Mutations in a minibinder against an Asp23/Gls24 family protein

A proline near the start of a helix, next to an exposed strand edge, was the landmark of this site. The target was an Asp23/Gls24 family envelope stress response protein from Actinomycetes, possibly one domain of it, and the binder was a 69-residue miniprotein. All structures and binding effects described here were computed, and none was measured.

Target sequence: MTGNPEPAGFGELADRIAQAARDCSGVADLAAGPSGNAGTYLPGRIVRGVVLRDTEVEIHVVARYGPPLPEVAAQVQRAVAPLVPGGAVHVAIDDIVDDTVDDTVDDTATPEPSPRADPG

Starting binder sequence: SLKFALSYSSNGKILYKAKLFREDDGDRAYLYKNLDDDDDDDDDDWETKTYEGVTEEEFLKLAKEFFSQ

Predicted structure:
């Protein structure tokens, strides 16, 4: 198999769109949309957040905290537009997260007054 | 024809939308901001602005300003 024939179009296109969106620095991840089911459904997997329509693609993302949301949307649009020439790009920002939550060392191991919290 | 749209939702409600249309004499931008939320299900209170003859860069600047107030 020397390469994929043109697939049904949806799976490879959806994968490329999702990867382009994830590669944007303002995007933390793809999102499932307000109903939790936005995506392209494929055998054995789902491309989360990418909805392919006749004349547009709709991409649901979680934006990183910091940049103005229109700038994040523009970043995604510019990355995706070459993949859907002639089509519109709709960037739907469903959430914003602060990726600095790796402060997890903060309190997980409170050197607790050790014994009181848990006698067992 | 539509070229680019963006929206921002929180808690299942769209707070901002912006659309950029390709037109023969320059692109046209429509900006929508949800003005309030007494949670009337119809969400019929949008502040809207329209700009003609804008570039994509101008569209993004206008959206950024409009949505940040």

In the starting model, the binder's first strand, from Lys3 to Ser9, made backbone hydrogen bonds with target Val89, Val91 and Ile93. Binder Ala5 and Ser7 faced target His90, while Phe4, Leu6 and Tyr8 pointed toward the target helix. From the binder's own helix, Leu60, Ala63, Lys64 and Phe67 gathered around that proline, target Pro70.

The mutant p.Ala5Trp/p.Leu6Thr was predicted to recognize the target far less well than the starting design. Ala5 had lain against target His90 and Leu6 against Pro70 and Ala73, but the mutant could not be placed reliably, leaving its contacts unknown. Tryptophan may have crowded the paired strands, or threonine may have offered too little nonpolar surface.

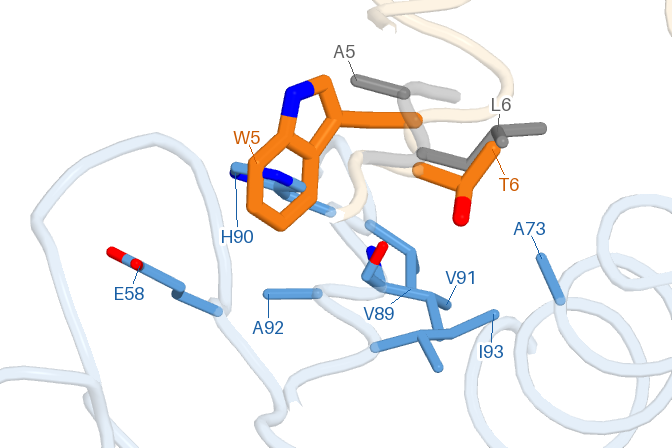
Mutant p.Ala5Trp/p.Leu6Thr is laid onto the earlier design's pose near target Ala73 and Val89 to Ile93, with old side chains gray, new ones orange and target residues blue. These views use one predicted model apiece and draw its polar contacts as dashes; the description keeps to bonds found in a majority of the models.

With p.Lys3Gln, predicted binding persisted about unchanged. Both residues bonded to target Val89 through the backbone, so the lysine's charge seemed dispensable.

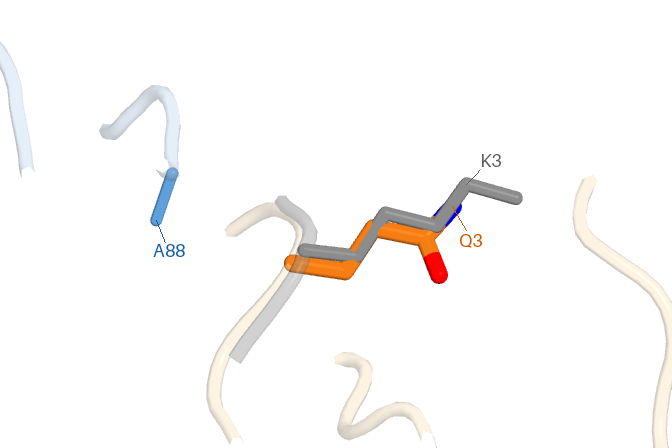
Mutation p.Lys3Gln is shown beside target Ala88.

The mutant p.Ala5Glu/p.Tyr8Val was computed to be roughly equivalent to the best design so far. Glu5 kept the backbone bonds and the contact with target His90. Val8 still met target Leu69 and Ile93 but fell short of Ile96, and binder Leu6 lost touch with Pro70. The smaller nonpolar patch was apparently tolerable in this combination.

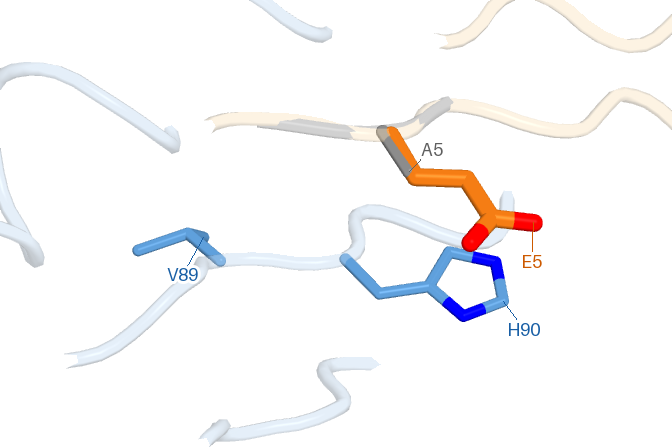
Mutation p.Ala5Glu is shown with target Val89 and His90.

The predicted outcome for p.Leu60Tyr was a wash. The ring added target Ala73 to the leucine's contacts with Pro70 and Ala74, but binder Phe4 lost Ala73 and Ala74, and Phe67 lost Pro70. The larger side chain seemed to take surface from its neighbors.

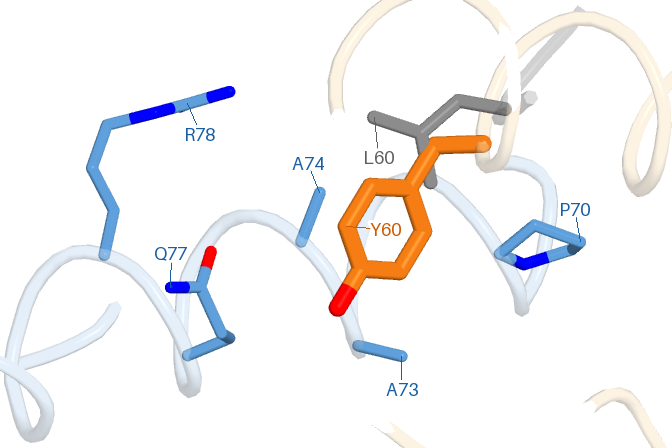
Mutation p.Leu60Tyr is shown with target Pro70, Ala73, Ala74, Gln77 and Arg78.

When p.Ser9His was made, modelled recognition continued essentially unaltered. Histidine retained the backbone bond to target Ile93, and its ring found no steady partner.

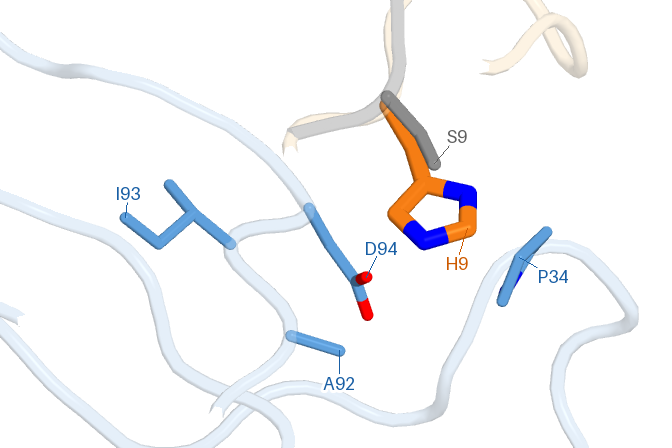
Mutation p.Ser9His is shown with target Pro34, Ala92, Ile93 and Asp94.

With p.Ser7Gly, predicted binding deteriorated relative to the best design so far. The backbone bonds to target Val91 and Ile93 survived, but the serine's hydrogen bond to His90 disappeared. That loss may have contributed, as may glycine's flexibility within the paired strand.

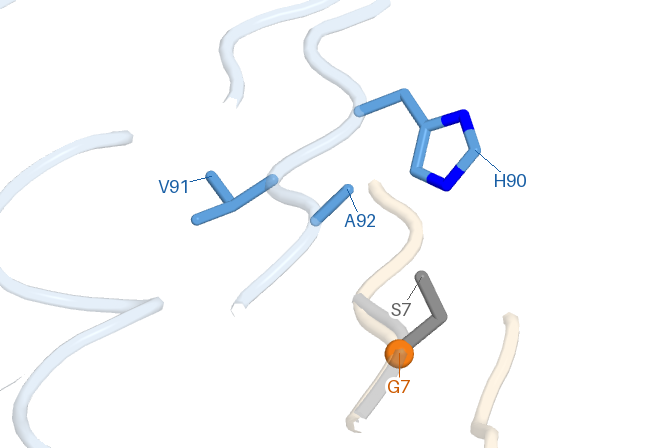
Mutation p.Ser7Gly is shown with target His90, Val91 and Ala92.

The mutant p.Phe4Tyr/p.Ser9Gly was computed to be worse. Tyr4 stayed against target Ala73 and Gln77, but traded close packing on Ala74 for hydrogen bonds to the backbone of Ala73 and Ala74. Gly9 kept its bond to Ile93. Burying a hydroxyl against the helix or loosening the strand's end could each have been costly.

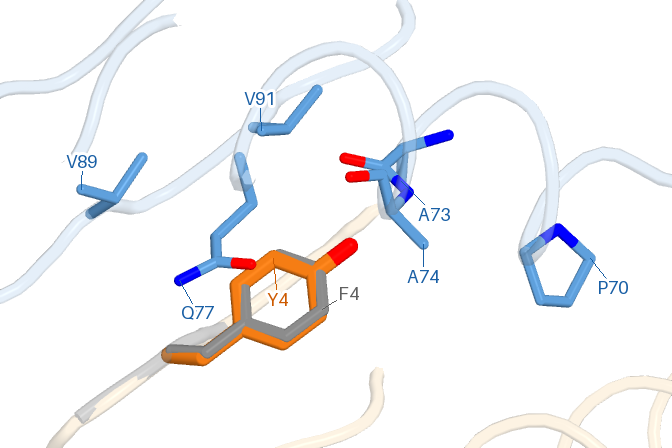
Mutation p.Phe4Tyr is shown with target Pro70, Ala73, Ala74, Gln77, Val89 and Val91.

The predicted outcome for p.Ser7Ile was a large loss. Isoleucine preserved the backbone pairing but gave up the hydrogen bond to target His90. New contacts of binder Phe4 with Val91 and Leu6 with Ile93 did not compensate. Since the result was more severe than with glycine, bulk was a likely problem.

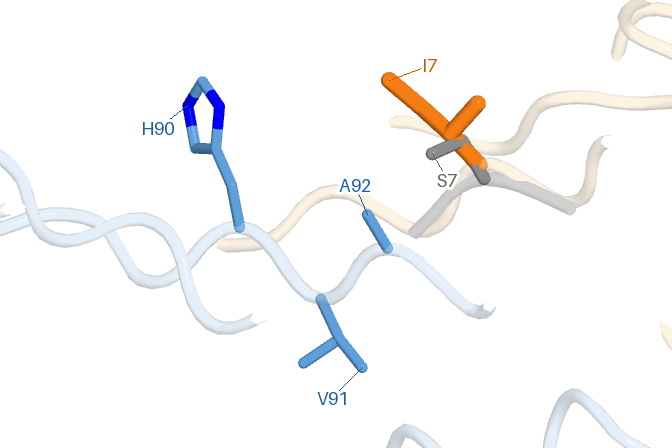
Mutation p.Ser7Ile is shown with target His90, Val91 and Ala92.

With p.Ala5Ile/p.Tyr8Leu, recognition of the target was expected to deteriorate. Ile5 kept alanine's contacts, Leu8 held target Leu69 and Ile93 but missed Ile96, and binder Phe4 gained Val91. The earlier Val8 mutant had also missed Ile96 without a predicted penalty, so the contacts did not explain this result.

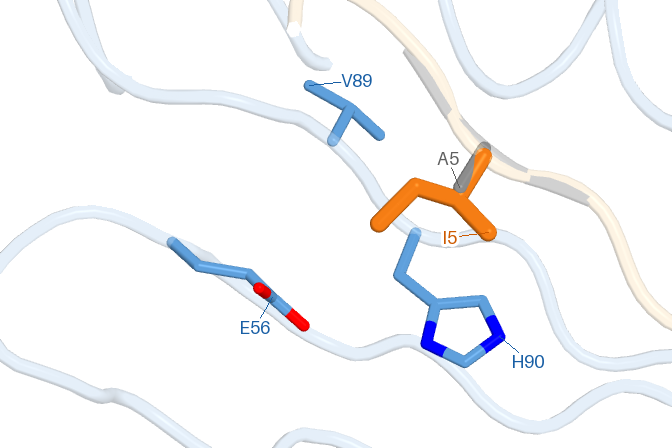
Mutation p.Ala5Ile is shown with target Glu56, Val89 and His90.

For p.Ala5Gly, predicted binding stayed about level. Glycine lost the contact with target His90 but still bonded to Val89 and Val91, suggesting that position 5 mattered mainly for its backbone.

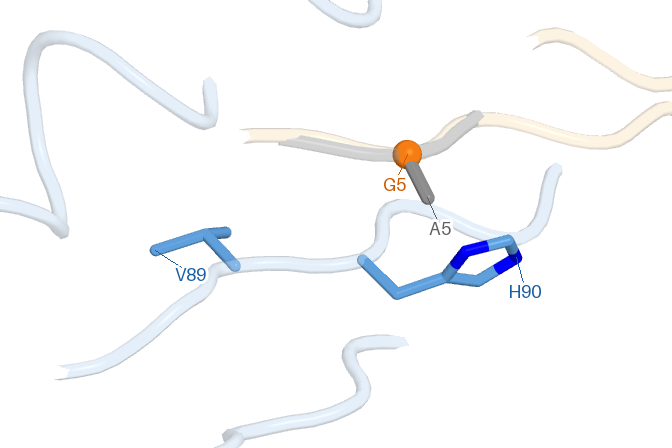
Mutation p.Ala5Gly is shown with target Val89 and His90.

The mutant p.Phe67Met was computed to be better, and it replaced the starting sequence as the best design so far. Phenylalanine had touched only target Pro70, whereas methionine reached Leu69 as well. Its flexible, nonpolar chain probably followed the start of the target helix more closely than a rigid ring could.

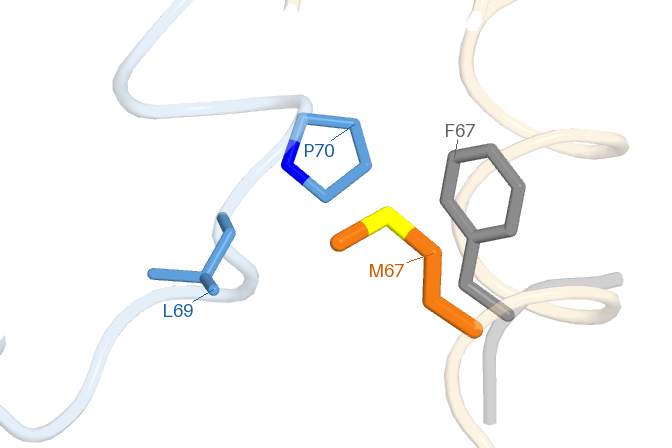
Mutation p.Phe67Met is shown with target Leu69 and Pro70.

The predicted outcome for p.Thr48Val, against this Met67 design, was neither gain nor loss. Position 48 lay on the binder's fourth strand, where neither residue made a lasting contact with the target.

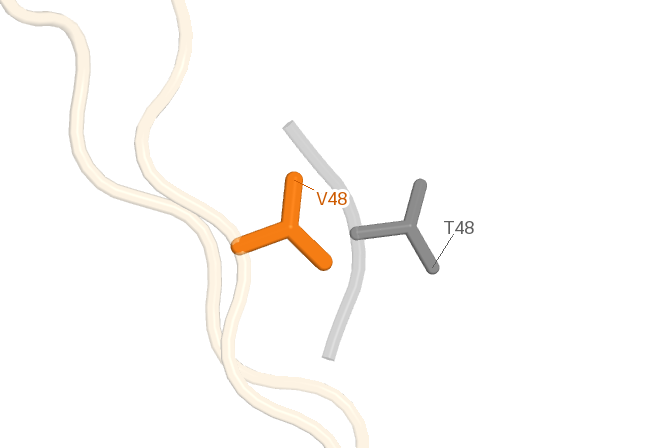
Mutation p.Thr48Val is shown with no target residue near enough to draw.

When p.Lys64Ile/p.Met67Trp was made, modelled recognition remained about the same. Lys64 had touched target Pro68 and formed a salt bridge with Glu71. Isoleucine gave up the bridge but lay against Pro68, Pro70 and Glu71, while Trp67 kept Pro70 and lost Leu69. Added packing at one position may have offset losses at the other.

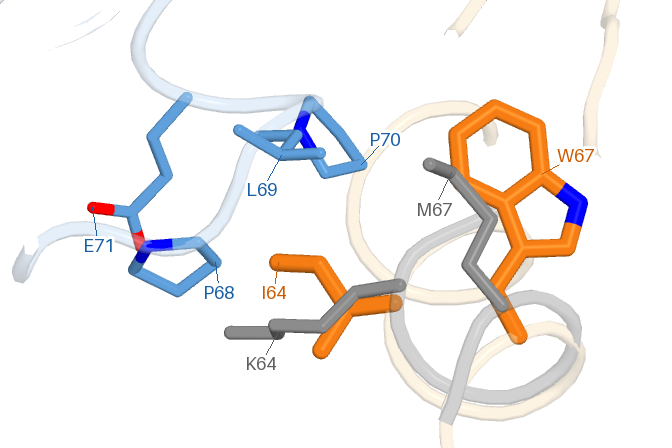
Mutant p.Lys64Ile/p.Met67Trp is shown with target Pro68, Leu69, Pro70 and Glu71.

With p.Ser9Thr/p.Lys64Asp, predicted binding showed no real change. Thr9 kept the backbone bond to target Ile93 and added a contact with Pro34. Asp64 touched Pro68 and Pro70 but could not form the salt bridge with Glu71. Tolerance of this charge reversal suggested that the bridge was not essential.

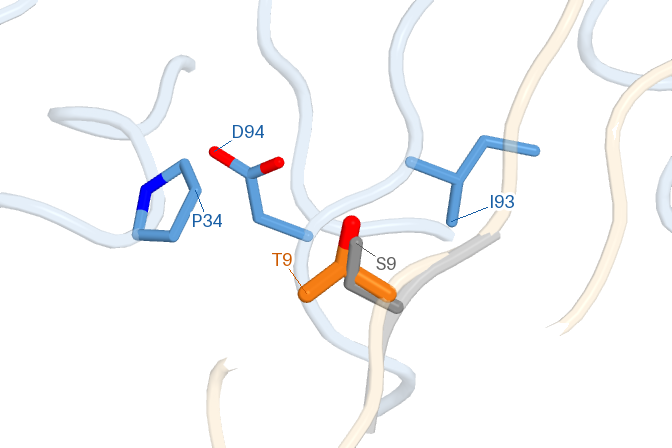
Mutation p.Ser9Thr is shown with target Pro34, Ile93 and Asp94.

The mutant p.Leu2Tyr was computed to be on a par with the best design so far. From the loop before the first strand, leucine had touched target Ala88. Tyrosine also reached His90 and hydrogen-bonded to target Glu56, but such contacts at the rim, competing with water, were perhaps worth little.

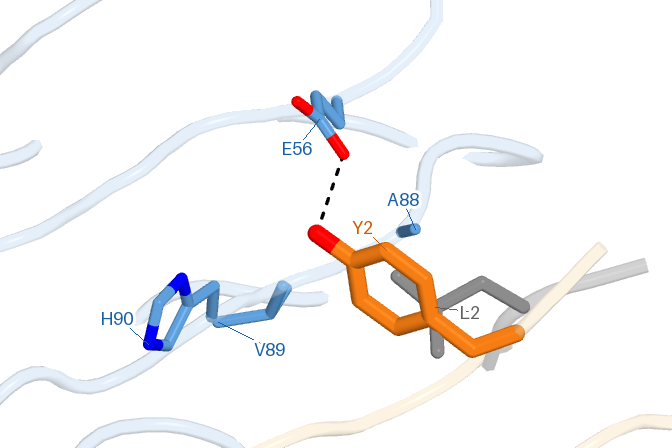
Mutation p.Leu2Tyr is shown with target Glu56, Ala88, Val89 and His90.

The predicted outcome for p.Ala5Arg/p.Leu6Phe was a draw. Arg5 added a salt bridge with target Glu56 and a hydrogen bond to His90, while binder Ser7 lost its own bond to that histidine. Phe6 extended the leucine's contacts with Pro70 and Ala73 to Val91. The richer interface brought no computed advantage, possibly because gains and losses cancelled.

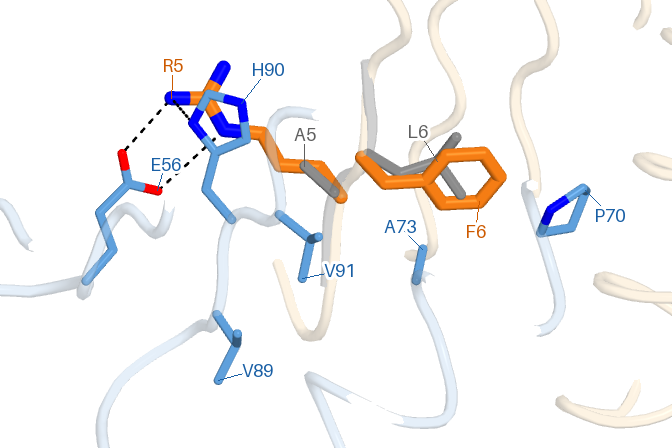
Mutant p.Ala5Arg/p.Leu6Phe is shown with target Glu56, Pro70, Ala73, Val89, His90 and Val91.

With p.Ser7Leu, recognition was expected to deteriorate sharply. Leucine kept the backbone bonds and pressed against target Ala92, but could not hydrogen-bond to His90. Together with the isoleucine result, this suggested that a large nonpolar side chain fitted poorly here.

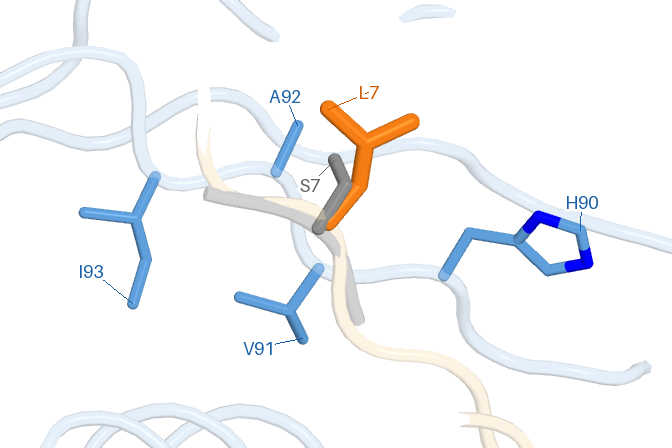
Mutation p.Ser7Leu is shown with target His90, Val91, Ala92 and Ile93.

For p.Leu2Pro/p.Leu6Phe, predicted binding improved, and this mutant, which retained Met67, became the best design so far. Pro2 only grazed target Ala88, while Phe6 again added Val91 to Pro70 and Ala73. The ring may have filled the space between target helix and strand, and proline may have stiffened the binder's terminus, but neither was tested alone. Binder Ser7 again lost its bond to His90, so that bond was unlikely to be the whole reason serine was favored.

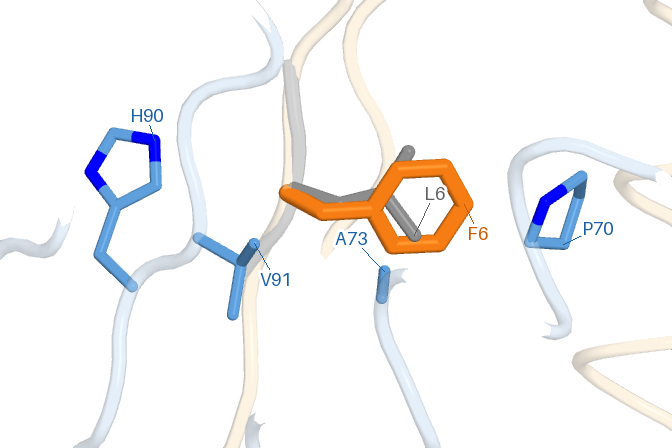
Mutation p.Leu6Phe is shown with target Pro70, Ala73, His90 and Val91.

The mutant p.Glu56Tyr/p.Leu60Gln, with both changes in the binder's helix, was computed to be far worse. Binder Glu56 had hardly reached target Gln77, whereas tyrosine lay against it and formed a hydrogen bond. Gln60 kept Ala74 but lost Pro70, and binder Phe4 lost Ala74, although Lys64 gained Pro70. A polar amide within this nonpolar cluster was a plausible cause, but the tyrosine could not be excluded.

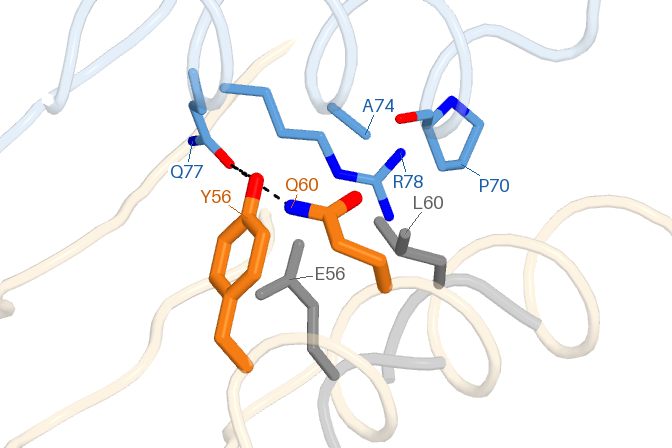
Mutant p.Glu56Tyr/p.Leu60Gln is shown with target Pro70, Ala74, Gln77 and Arg78.

The best design overall carried p.Leu2Pro/p.Leu6Phe/p.Phe67Met. It was predicted to bind better than the starting design, and its interface was modelled with confidence.

Final binder sequence: SPKFAFSYSSNGKILYKAKLFREDDGDRAYLYKNLDDDDDDDDDDWETKTYEGVTEEEFLKLAKEFMSQ

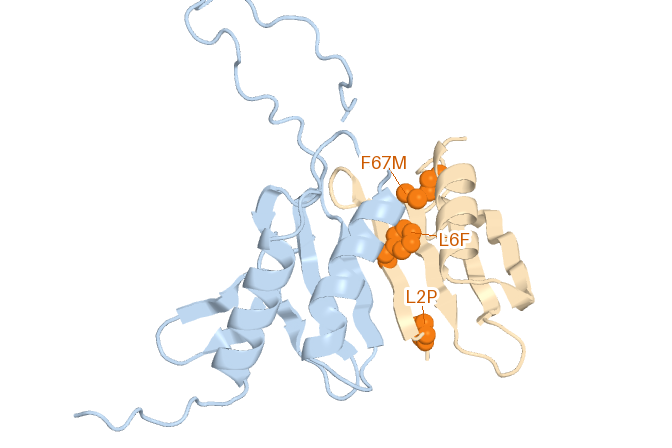
The whole final complex is shown with the target pale blue, the binder pale orange and the side chains that differ from the start as orange spheres.

The predictions favored a binder strand paired with target Val89, Val91 and Ile93, backed by nonpolar side chains covering the target helix around Pro70. On the binder, that meant phenylalanine at 4 against Ala73, Ala74 and Gln77, and leucine or phenylalanine at 6, the latter best alongside Pro2. Position 8 suited tyrosine or another hydrophobic residue against Leu69 and Ile93. Leucine or tyrosine at 60 covered Pro70 and Ala74, and methionine at 67 reached both Leu69 and Pro70. Binder positions 3, 5, 9 and 64 accepted several side chains, and extra polar contacts at the rim brought no predicted gain.

The clearest preference was to keep the small serine at position 7, avoiding glycine and especially isoleucine or leucine. The predictions also argued against Trp5 with Thr6, Tyr56 with Gln60, Tyr4 with Gly9, and Ile5 with Leu8, although these were judged only as pairs.